Interviewer: The binder covers a largely hydrophobic, helical surface, edged with charged residues, on the copper-sensing transcriptional repressor CsoR.

The target sequence is MEMEKKKCACCGSGNKDRKLSARNDRDDLIKRLKRIEGQVKGIQNMIEDERYCIDILVQISAAKAAIDRVGKIILENHIKGCITESIKYESQDESDELIEELMKNIYKFLK

The starting minibinder is GLSIDEIYKTAEKVAEKLKERDPWLPNLIIDAIVDLYKEQFRNAGSNKERKHKAIMILKVAMIFAKKTDPERYRELKKLRREAKEIAN

The two are predicted to dock like this:
Amino acid sequence: MEMEKKKCACCGSGNKDRKLSARNDRDDLIKRLKRIEGQVKGIQNMIEDERYCIDILVQISAAKAAIDRVGKIILENHIKGCITESIKYESQDESDELIEELMKNIYKFLK
Amino acid sequence: GLSIDEIYKTAEKVAEKLKERDPWLPNLIIDAIVDLYKEQFRNAGSNKERKHKAIMILKVAMIFAKKTDPERYRELKKLRREAKEIAN
């Protein structure tokens, strides 16, 4: 996804430009992902060392939780950005549009 | 703003569309809504109306959880009941 104009980073300048919300701390997100990369490499080493199955599964679960946290941050900031910028999204999946509409309406209701 | 009933109707549509898919996204939505509830309930202080609005949003998470995670649904139902007692 690329910037086209100097408009909102959440959706760019038009119907087809979509970007990661500028509300995200990109350096923090990348740092979190680098930590997850290390966790995955650790799991690779555990498998090569033929470590006990349950120990490996615990580490897989931890990596999964860390990935979920990154996804949650991105989702929350995306929706908050759309609300504050009154942004229209283009999507190939109707459910994506409904999710965005739902969250925008929740934030409006709470204000 | 939109009425809460319209929000619930939209949530039912989204939850229905997602029930046949990987539960990762519904669970992420639940997590986001619960966090939003906690922030809003805490920030409401003594304002009962704002607390009740936050509590109404928990039902959105329950709508998703009912289809994907029955144990979490029961936990959310209990949380909402307890929050209502505190807010009243």

How do they meet?

Designer: The structures and binding effects we discuss are all computed, and none is measured. Binder helix 1 follows the target from Asp93 to Phe109. Helix 2 reaches from target Asp68 and Lys72 across to Met103 and Leu110, while helix 3 covers target Leu102, Ile106, Phe109 and Leu110. Every mutation is in the binder, and each variant is compared with the best design so far, the reference.

Interviewer: If we put valine in place of Ala11, should we expect improvement?

Designer: No, expect a decline. Ala11 rests against target Leu102, and the variant has no reliable bound arrangement. The branched side chain may need more room than that spot offers.

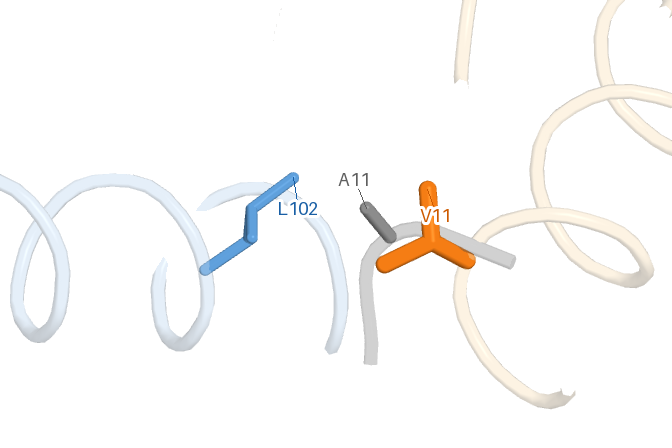
Valine (orange) in place of Ala11 (gray), overlaid on the reference pose, with target Leu102 (blue). In every panel, a dashed line is a polar contact in that particular model; the text goes by what most predictions agree on, which may be fewer bonds.

Interviewer: Judge serine in place of Leu36 with glutamine in place of Lys53. Does binding drop?

Designer: Yes, predicted binding drops. Leu36 lies against target Tyr107 and Leu110, while Lys53 touches target Phe109 and hydrogen-bonds to its backbone. The variant's placement is uncertain. Small, polar serine could leave that patch uncovered, but either mutation may be responsible.

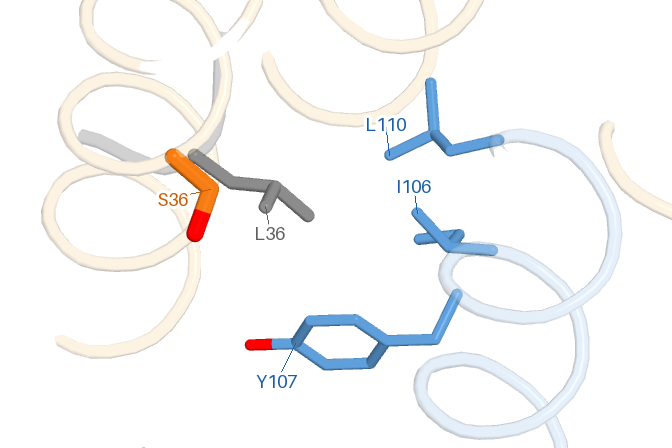
Serine in place of Leu36, overlaid on the reference pose near target Ile106, Tyr107 and Leu110.

Interviewer: I'm thinking about glutamine in place of Arg21, and tryptophan in place of both Leu28 and Ala54. Worth it?

Designer: Probably not; binding is predicted to fall. Glutamine cannot keep Arg21's salt bridge to target Asp93. Leu28 sits against target Gly71, Lys72 and Leu75, and Ala54 grazes target Leu110, so tryptophans might crowd either site. No dependable pose emerges to tell these possibilities apart.

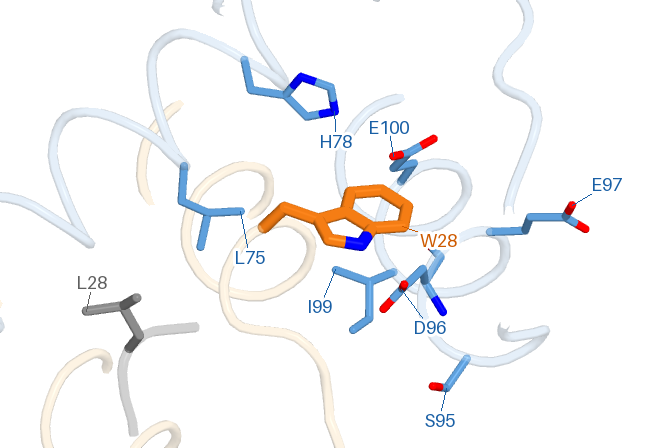
Tryptophan in place of Leu28, overlaid on the reference pose with target Leu75, His78 and Ile99.

Interviewer: Should we expect a gain from glutamate in place of Arg21, histidine in place of Asp31 and isoleucine in place of Lys53?

Designer: No, expect weaker binding. The new contacts are uncertain, but glutamate could repel target Asp93, and isoleucine's side chain cannot hydrogen-bond to the backbone of target Phe109. Asp31 has no steady contact to lose.

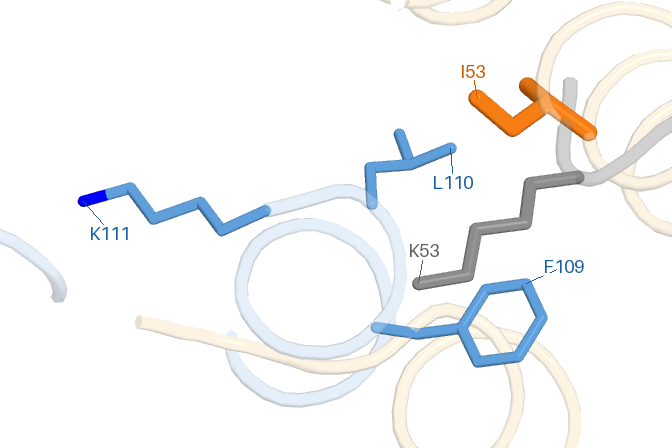
Isoleucine in place of Lys53, overlaid on the reference pose near target Phe109, Leu110 and Lys111.

Interviewer: Take isoleucine in place of Ala32. Does binding drop?

Designer: No, it is predicted to climb. Alanine makes no lasting contact from this helix 2 position, whereas isoleucine reaches target Lys72, Leu75 and Glu76. It probably fills a gap between the leucine and the carbon stems of the charged residues. This becomes the reference.

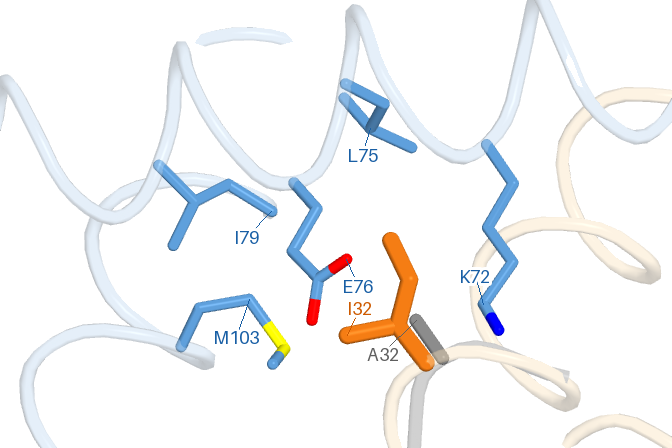
Isoleucine in place of Ala32, with target Lys72, Leu75 and Glu76.

Interviewer: Is alanine in place of Val14 worth it?

Designer: Not for binding; little change is expected. Valine contacts target Leu98 and Ile99, while alanine only brushes Leu98, and binder Lys17 loses that leucine. However, binder Thr10, Lys13 and Leu18 pick up target Glu101, Leu98 and Ile99, respectively, which may compensate. The reference keeps valine.

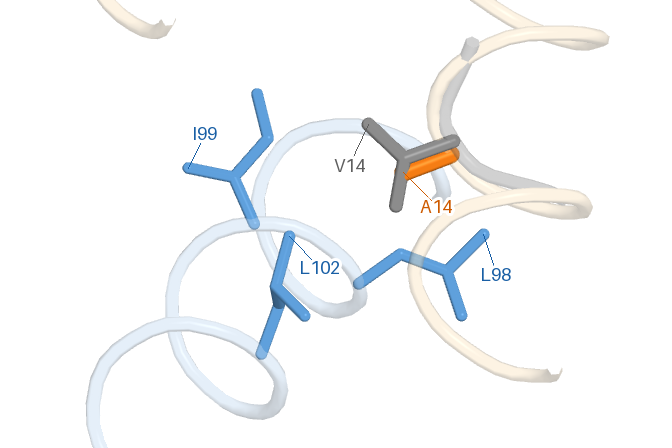
Alanine in place of Val14, with target Leu98, Ile99 and Leu102.

Interviewer: With glycine in place of Pro26, leucine in place of Ile29 and glutamate in place of Lys38, should the binder improve?

Designer: Yes, improvement is expected. Leu29 keeps the contact with target Ile99 and adds Leu75. Binder Val14 also reaches target Leu102, and binder Arg21 gains a salt bridge to target Asp96. Positions 26 and 38 have no steady target contact before or after, but could influence the helix, so the credit cannot be assigned. All three mutations carry forward.

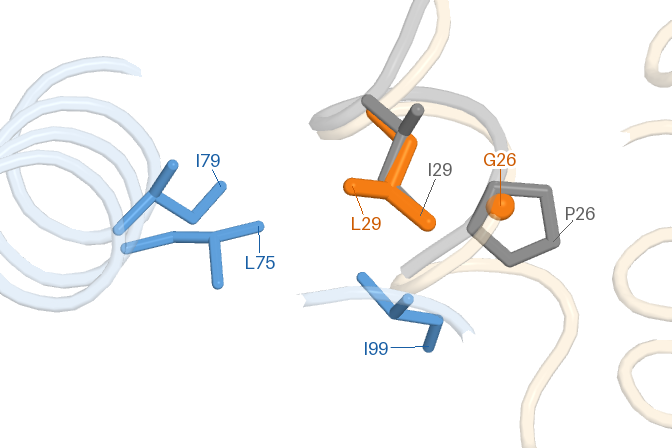
Leucine in place of Ile29 and glycine in place of Pro26, with target Leu75, Ile79 and Ile99.

Interviewer: Judge methionine in place of Ile4, valine in place of Ala11 and lysine in place of Leu28. Does binding drop?

Designer: Yes, the predicted drop is large, with no trustworthy pose. The original residues meet target Phe109, Leu102 and the Gly71–Lys72 stretch, respectively. The valine is unfavorable alone in the starting design, and lysine might add repulsion from target Lys72.

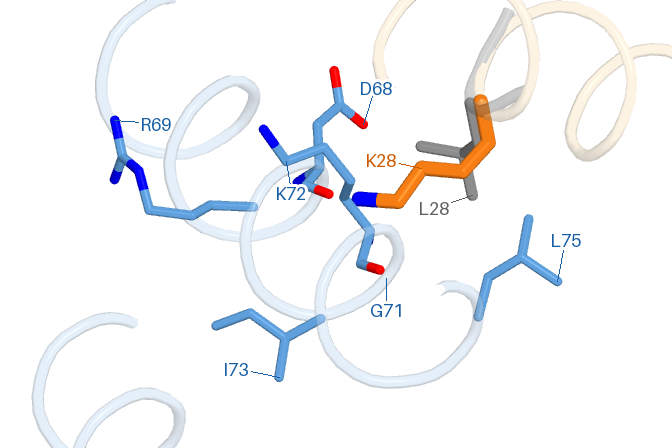
Lysine in place of Leu28, overlaid on the reference pose near target Asp68, Gly71 and Lys72.

Interviewer: How about leucine in place of Thr10, threonine in place of Val14 and tyrosine in place of Asp31? Worthwhile?

Designer: Probably not; binding is predicted to fall sharply. Leu10 keeps target Leu102 and adds Glu101, and Tyr31 meets target Asp68 where aspartate only grazes Lys72. But Thr14 loses target Leu102, the binder shifts, and its Trp24 loses both target Gly71 and the hydrogen bond to Asp68. The added contacts may come at the expense of the overall fit.

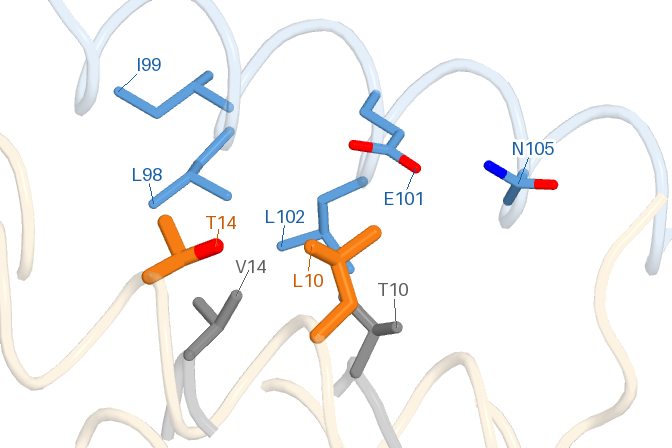
Threonine in place of Val14 and leucine in place of Thr10, with target Leu98, Ile99, Glu101 and Leu102.

Interviewer: Would you expect improvement from tyrosine in place of Ile32, proline in place of Leu36 and phenylalanine in place of binder Tyr73?

Designer: No, expect a steep decline. Ile32 covers target Lys72, Leu75 and Glu76, Leu36 covers target Tyr107 and Leu110, and Tyr73 has no steady contact. The variant cannot be placed reliably. Proline could disrupt helix 2, though its effect is not isolated.

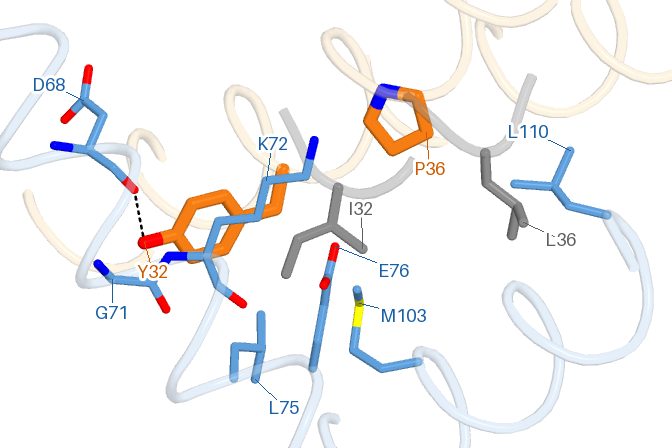
Tyrosine in place of Ile32 and proline in place of Leu36, with target Lys72, Leu75, Glu76 and Leu110.

Interviewer: Consider histidine in place of Leu28. Does binding drop?

Designer: Yes, predicted binding drops heavily. Histidine keeps target Lys72 but trades Gly71 for Asp68. Binder Leu25 gains target Leu75, while binder Trp24 loses its hydrogen bond to target Asp68. A polar ring may fit the surface over glycine less well than leucine does.

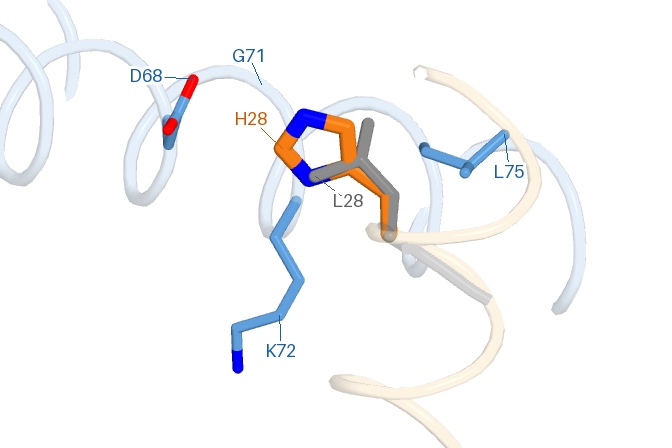
Histidine in place of Leu28, with target Asp68, Gly71, Lys72 and Leu75.

Interviewer: I'm thinking about isoleucine in place of Val14. Worth it?

Designer: Probably not; weaker binding is predicted. Both residues touch target Leu98, Ile99 and Leu102, but binder Trp24 loses its hold on target Asp68 and Gly71. The extra bulk may change how the neighboring helix sits.

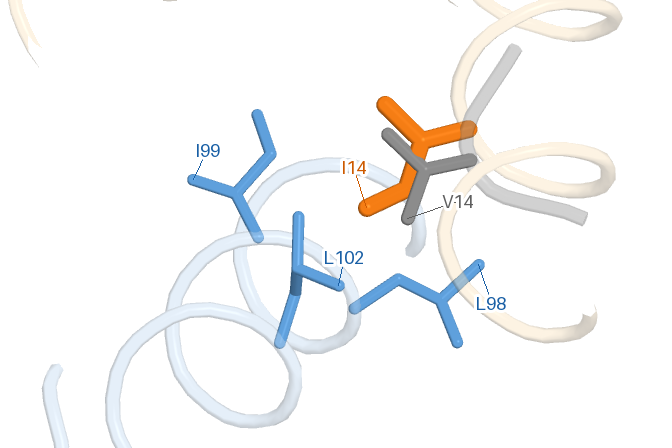
Isoleucine in place of Val14, with target Leu98, Ile99 and Leu102.

Interviewer: If we introduced tryptophan in place of Ile7, should the binder improve?

Designer: No, expect a large decline. Ile7 nestles among target Asn105, Ile106 and Phe109, and the variant has no convincing bound pose. The double ring is probably too big for that space.

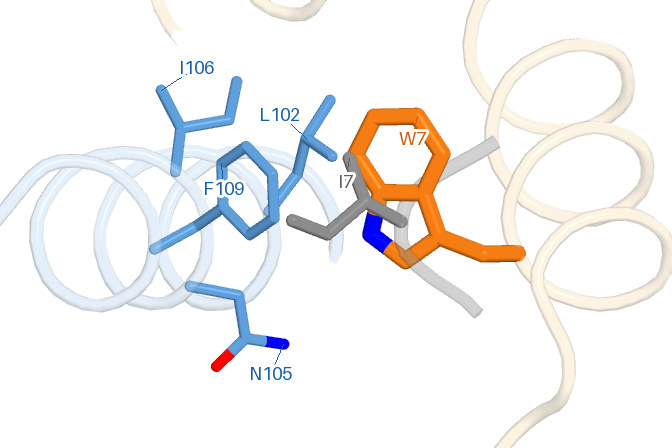
Tryptophan in place of Ile7, overlaid on the reference pose near target Asn105, Ile106 and Phe109.

Interviewer: Judge methionine in place of Phe64. Does binding drop?

Designer: No, modelled binding climbs. Phenylalanine presses against target Leu102, which methionine hardly reaches. Meanwhile binder Leu29 gains target Met103, and target Ile106 exchanges its contact with binder Val60 for one with binder Ile33. A slimmer, flexible residue on helix 3 may let helix 2 settle closer. This is the new reference.

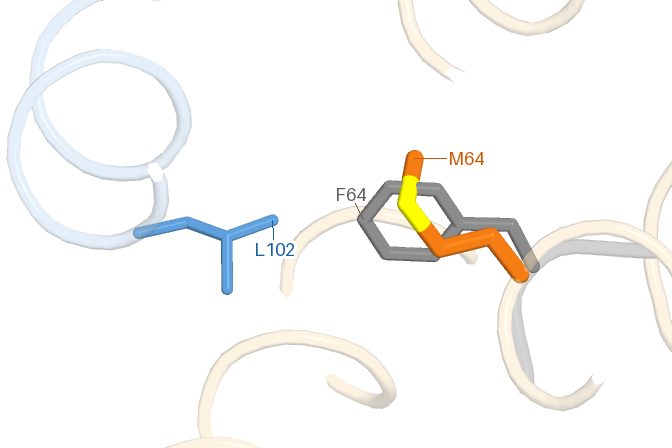
Methionine in place of Phe64, with target Leu102.

Interviewer: And methionine in place of Ile33, is that worthwhile?

Designer: Probably not; a large loss is predicted. Both side chains meet target Met103 and Ile106, so the contacts don't explain it. Isoleucine's stiffer, branched shape may matter.

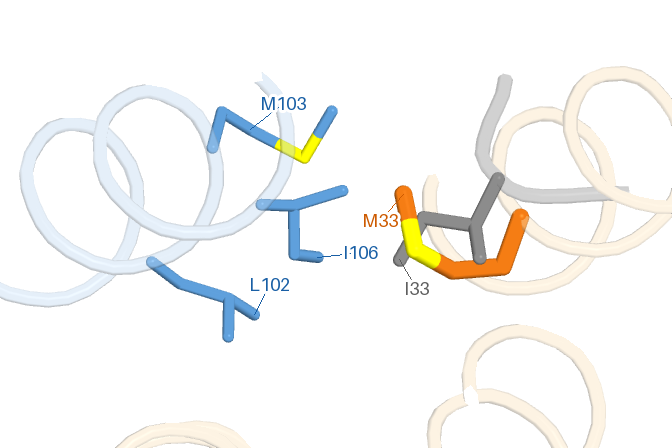
Methionine in place of Ile33, with target Leu102, Met103 and Ile106.

Interviewer: Should we expect glutamine in place of Asp31 to help?

Designer: No, expect a decline. Asp31 now lies against target Lys72, as does glutamine, and binder Val60 gains target Leu102 in the variant. Removing a negative charge beside the lysine is a plausible cost, although no salt bridge is modelled there.

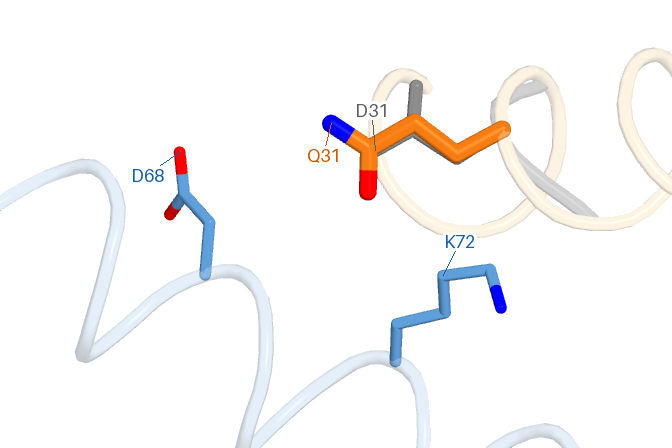
Glutamine in place of Asp31, with target Asp68 and Lys72.

Interviewer: Take tyrosine in place of both Ile32 and Asp35. Does binding drop?

Designer: Yes, it is predicted to drop a long way. Tyr32 keeps target Glu76, leaves Leu75, reaches Ile79 and Met103, and hydrogen-bonds to Tyr107. Tyr35 gives up aspartate's salt bridge to target Lys72 and finds no steady partner. The losses may outweigh the new contacts, but neither mutation appears alone.

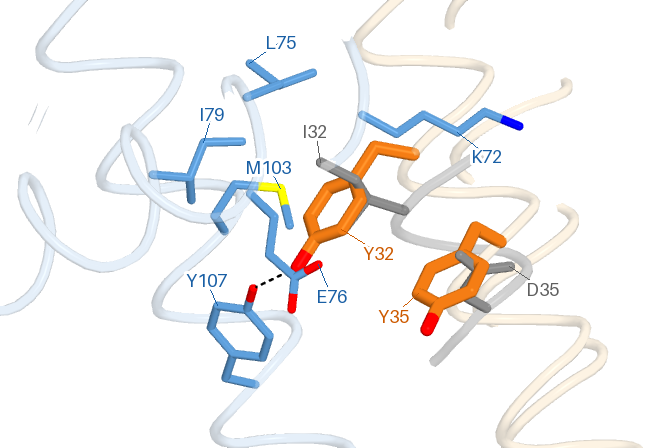
Tyrosine in place of both Ile32 and Asp35, with target Lys72, Glu76, Ile79, Met103 and Tyr107.

Interviewer: What about histidine in place of Leu2, methionine in place of Ile7 and tyrosine in place of Lys53? Worth it?

Designer: Probably not; much weaker binding is predicted. Leu2 and Ile7 share target Asn105, while Ile7 and Lys53 share target Phe109. Changing them together may disturb that whole end of the interface, but the pose is too uncertain to show how.

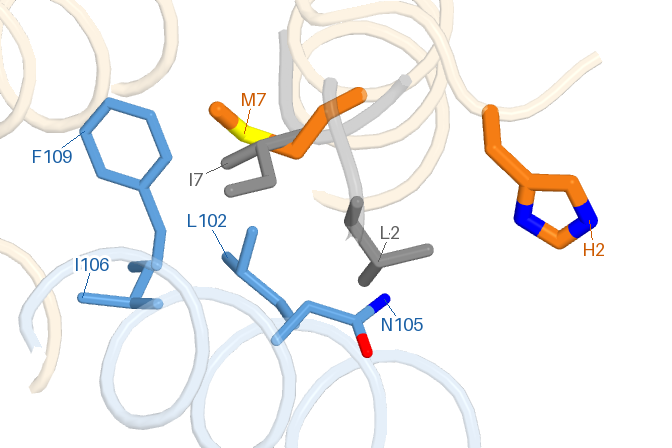
Methionine in place of Ile7 and histidine in place of Leu2, overlaid on the reference pose near target Asn105, Ile106 and Phe109.

Interviewer: If we put alanine in place of Val14 and asparagine in place of binder Asp69, should we expect improvement?

Designer: Yes, a gain is expected. Valine contacts target Leu98, Ile99 and Leu102, while alanine only skims the leucines. Binder Leu18 gains target Ser95, and binder Leu28 loses a contact with target Asp68. Position 69, in a loop, has no steady target contact either way. Alanine alone is about neutral in an earlier reference, so the gain could reflect asparagine, the intervening mutations or their combination. Both mutations are kept.

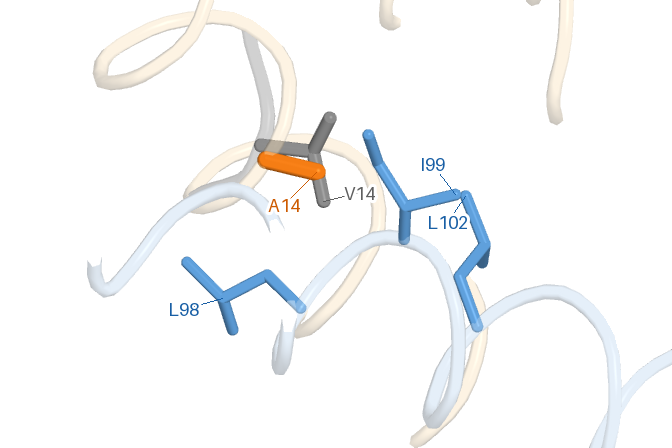
Alanine in place of Val14, with target Leu98, Ile99 and Leu102.

Interviewer: Which design comes out best overall?

Designer: That one, with a confidently modelled interface and far better predicted binding than the start. It carries Ala14, Gly26, Leu29, Ile32, Glu38, Met64 and Asn69.

Its sequence is GLSIDEIYKTAEKAAEKLKERDPWLGNLLIDIIVDLYEEQFRNAGSNKERKHKAIMILKVAMIMAKKTNPERYRELKKLRREAKEIAN

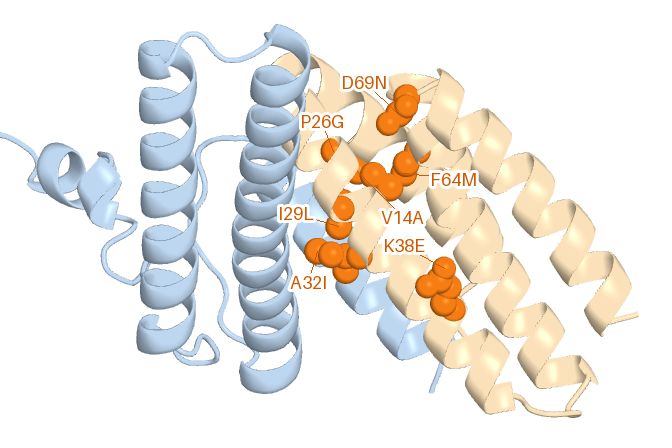
The final complex, with the target pale blue, the binder pale orange and side chains that differ from the start as orange spheres.

Interviewer: So what does this target want from a binder?

Designer: The predictions favor hydrophobic side chains of closely matched size. On helix 2, that means Leu28 over target Gly71, Leu29 against target Ile99 and Met103, Ile32 beside target Leu75, Ile33 against target Met103 and Ile106, and Leu36 over target Tyr107 and Leu110. Binder Ile4, Ile7, Met56 and Ile57 gather around target Phe109. Near target Leu102, modest bulk is favored: alanine at binder position 11, alanine or valine at 14, and methionine over phenylalanine at 64.

Around the edge, the favored design pairs binder Lys17 with target Glu94, binder Arg21 with target Asp93 and Asp96, and binder Asp31 and Asp35 with target Lys72. It also keeps hydrogen bonds from binder Trp24 to target Asp68 and from binder Lys53 to the backbone of target Phe109.

In the binder, the predictions argue most directly against tryptophan at 7, valine at 11, isoleucine at 14, histidine at 28, glutamine at 31 and methionine at 33. They also discourage replacing Arg21, Asp35, Leu36 or Lys53, though that evidence comes only from combined mutations. Overall, they favor filling gaps without crowding the helices or sacrificing the polar contacts around them.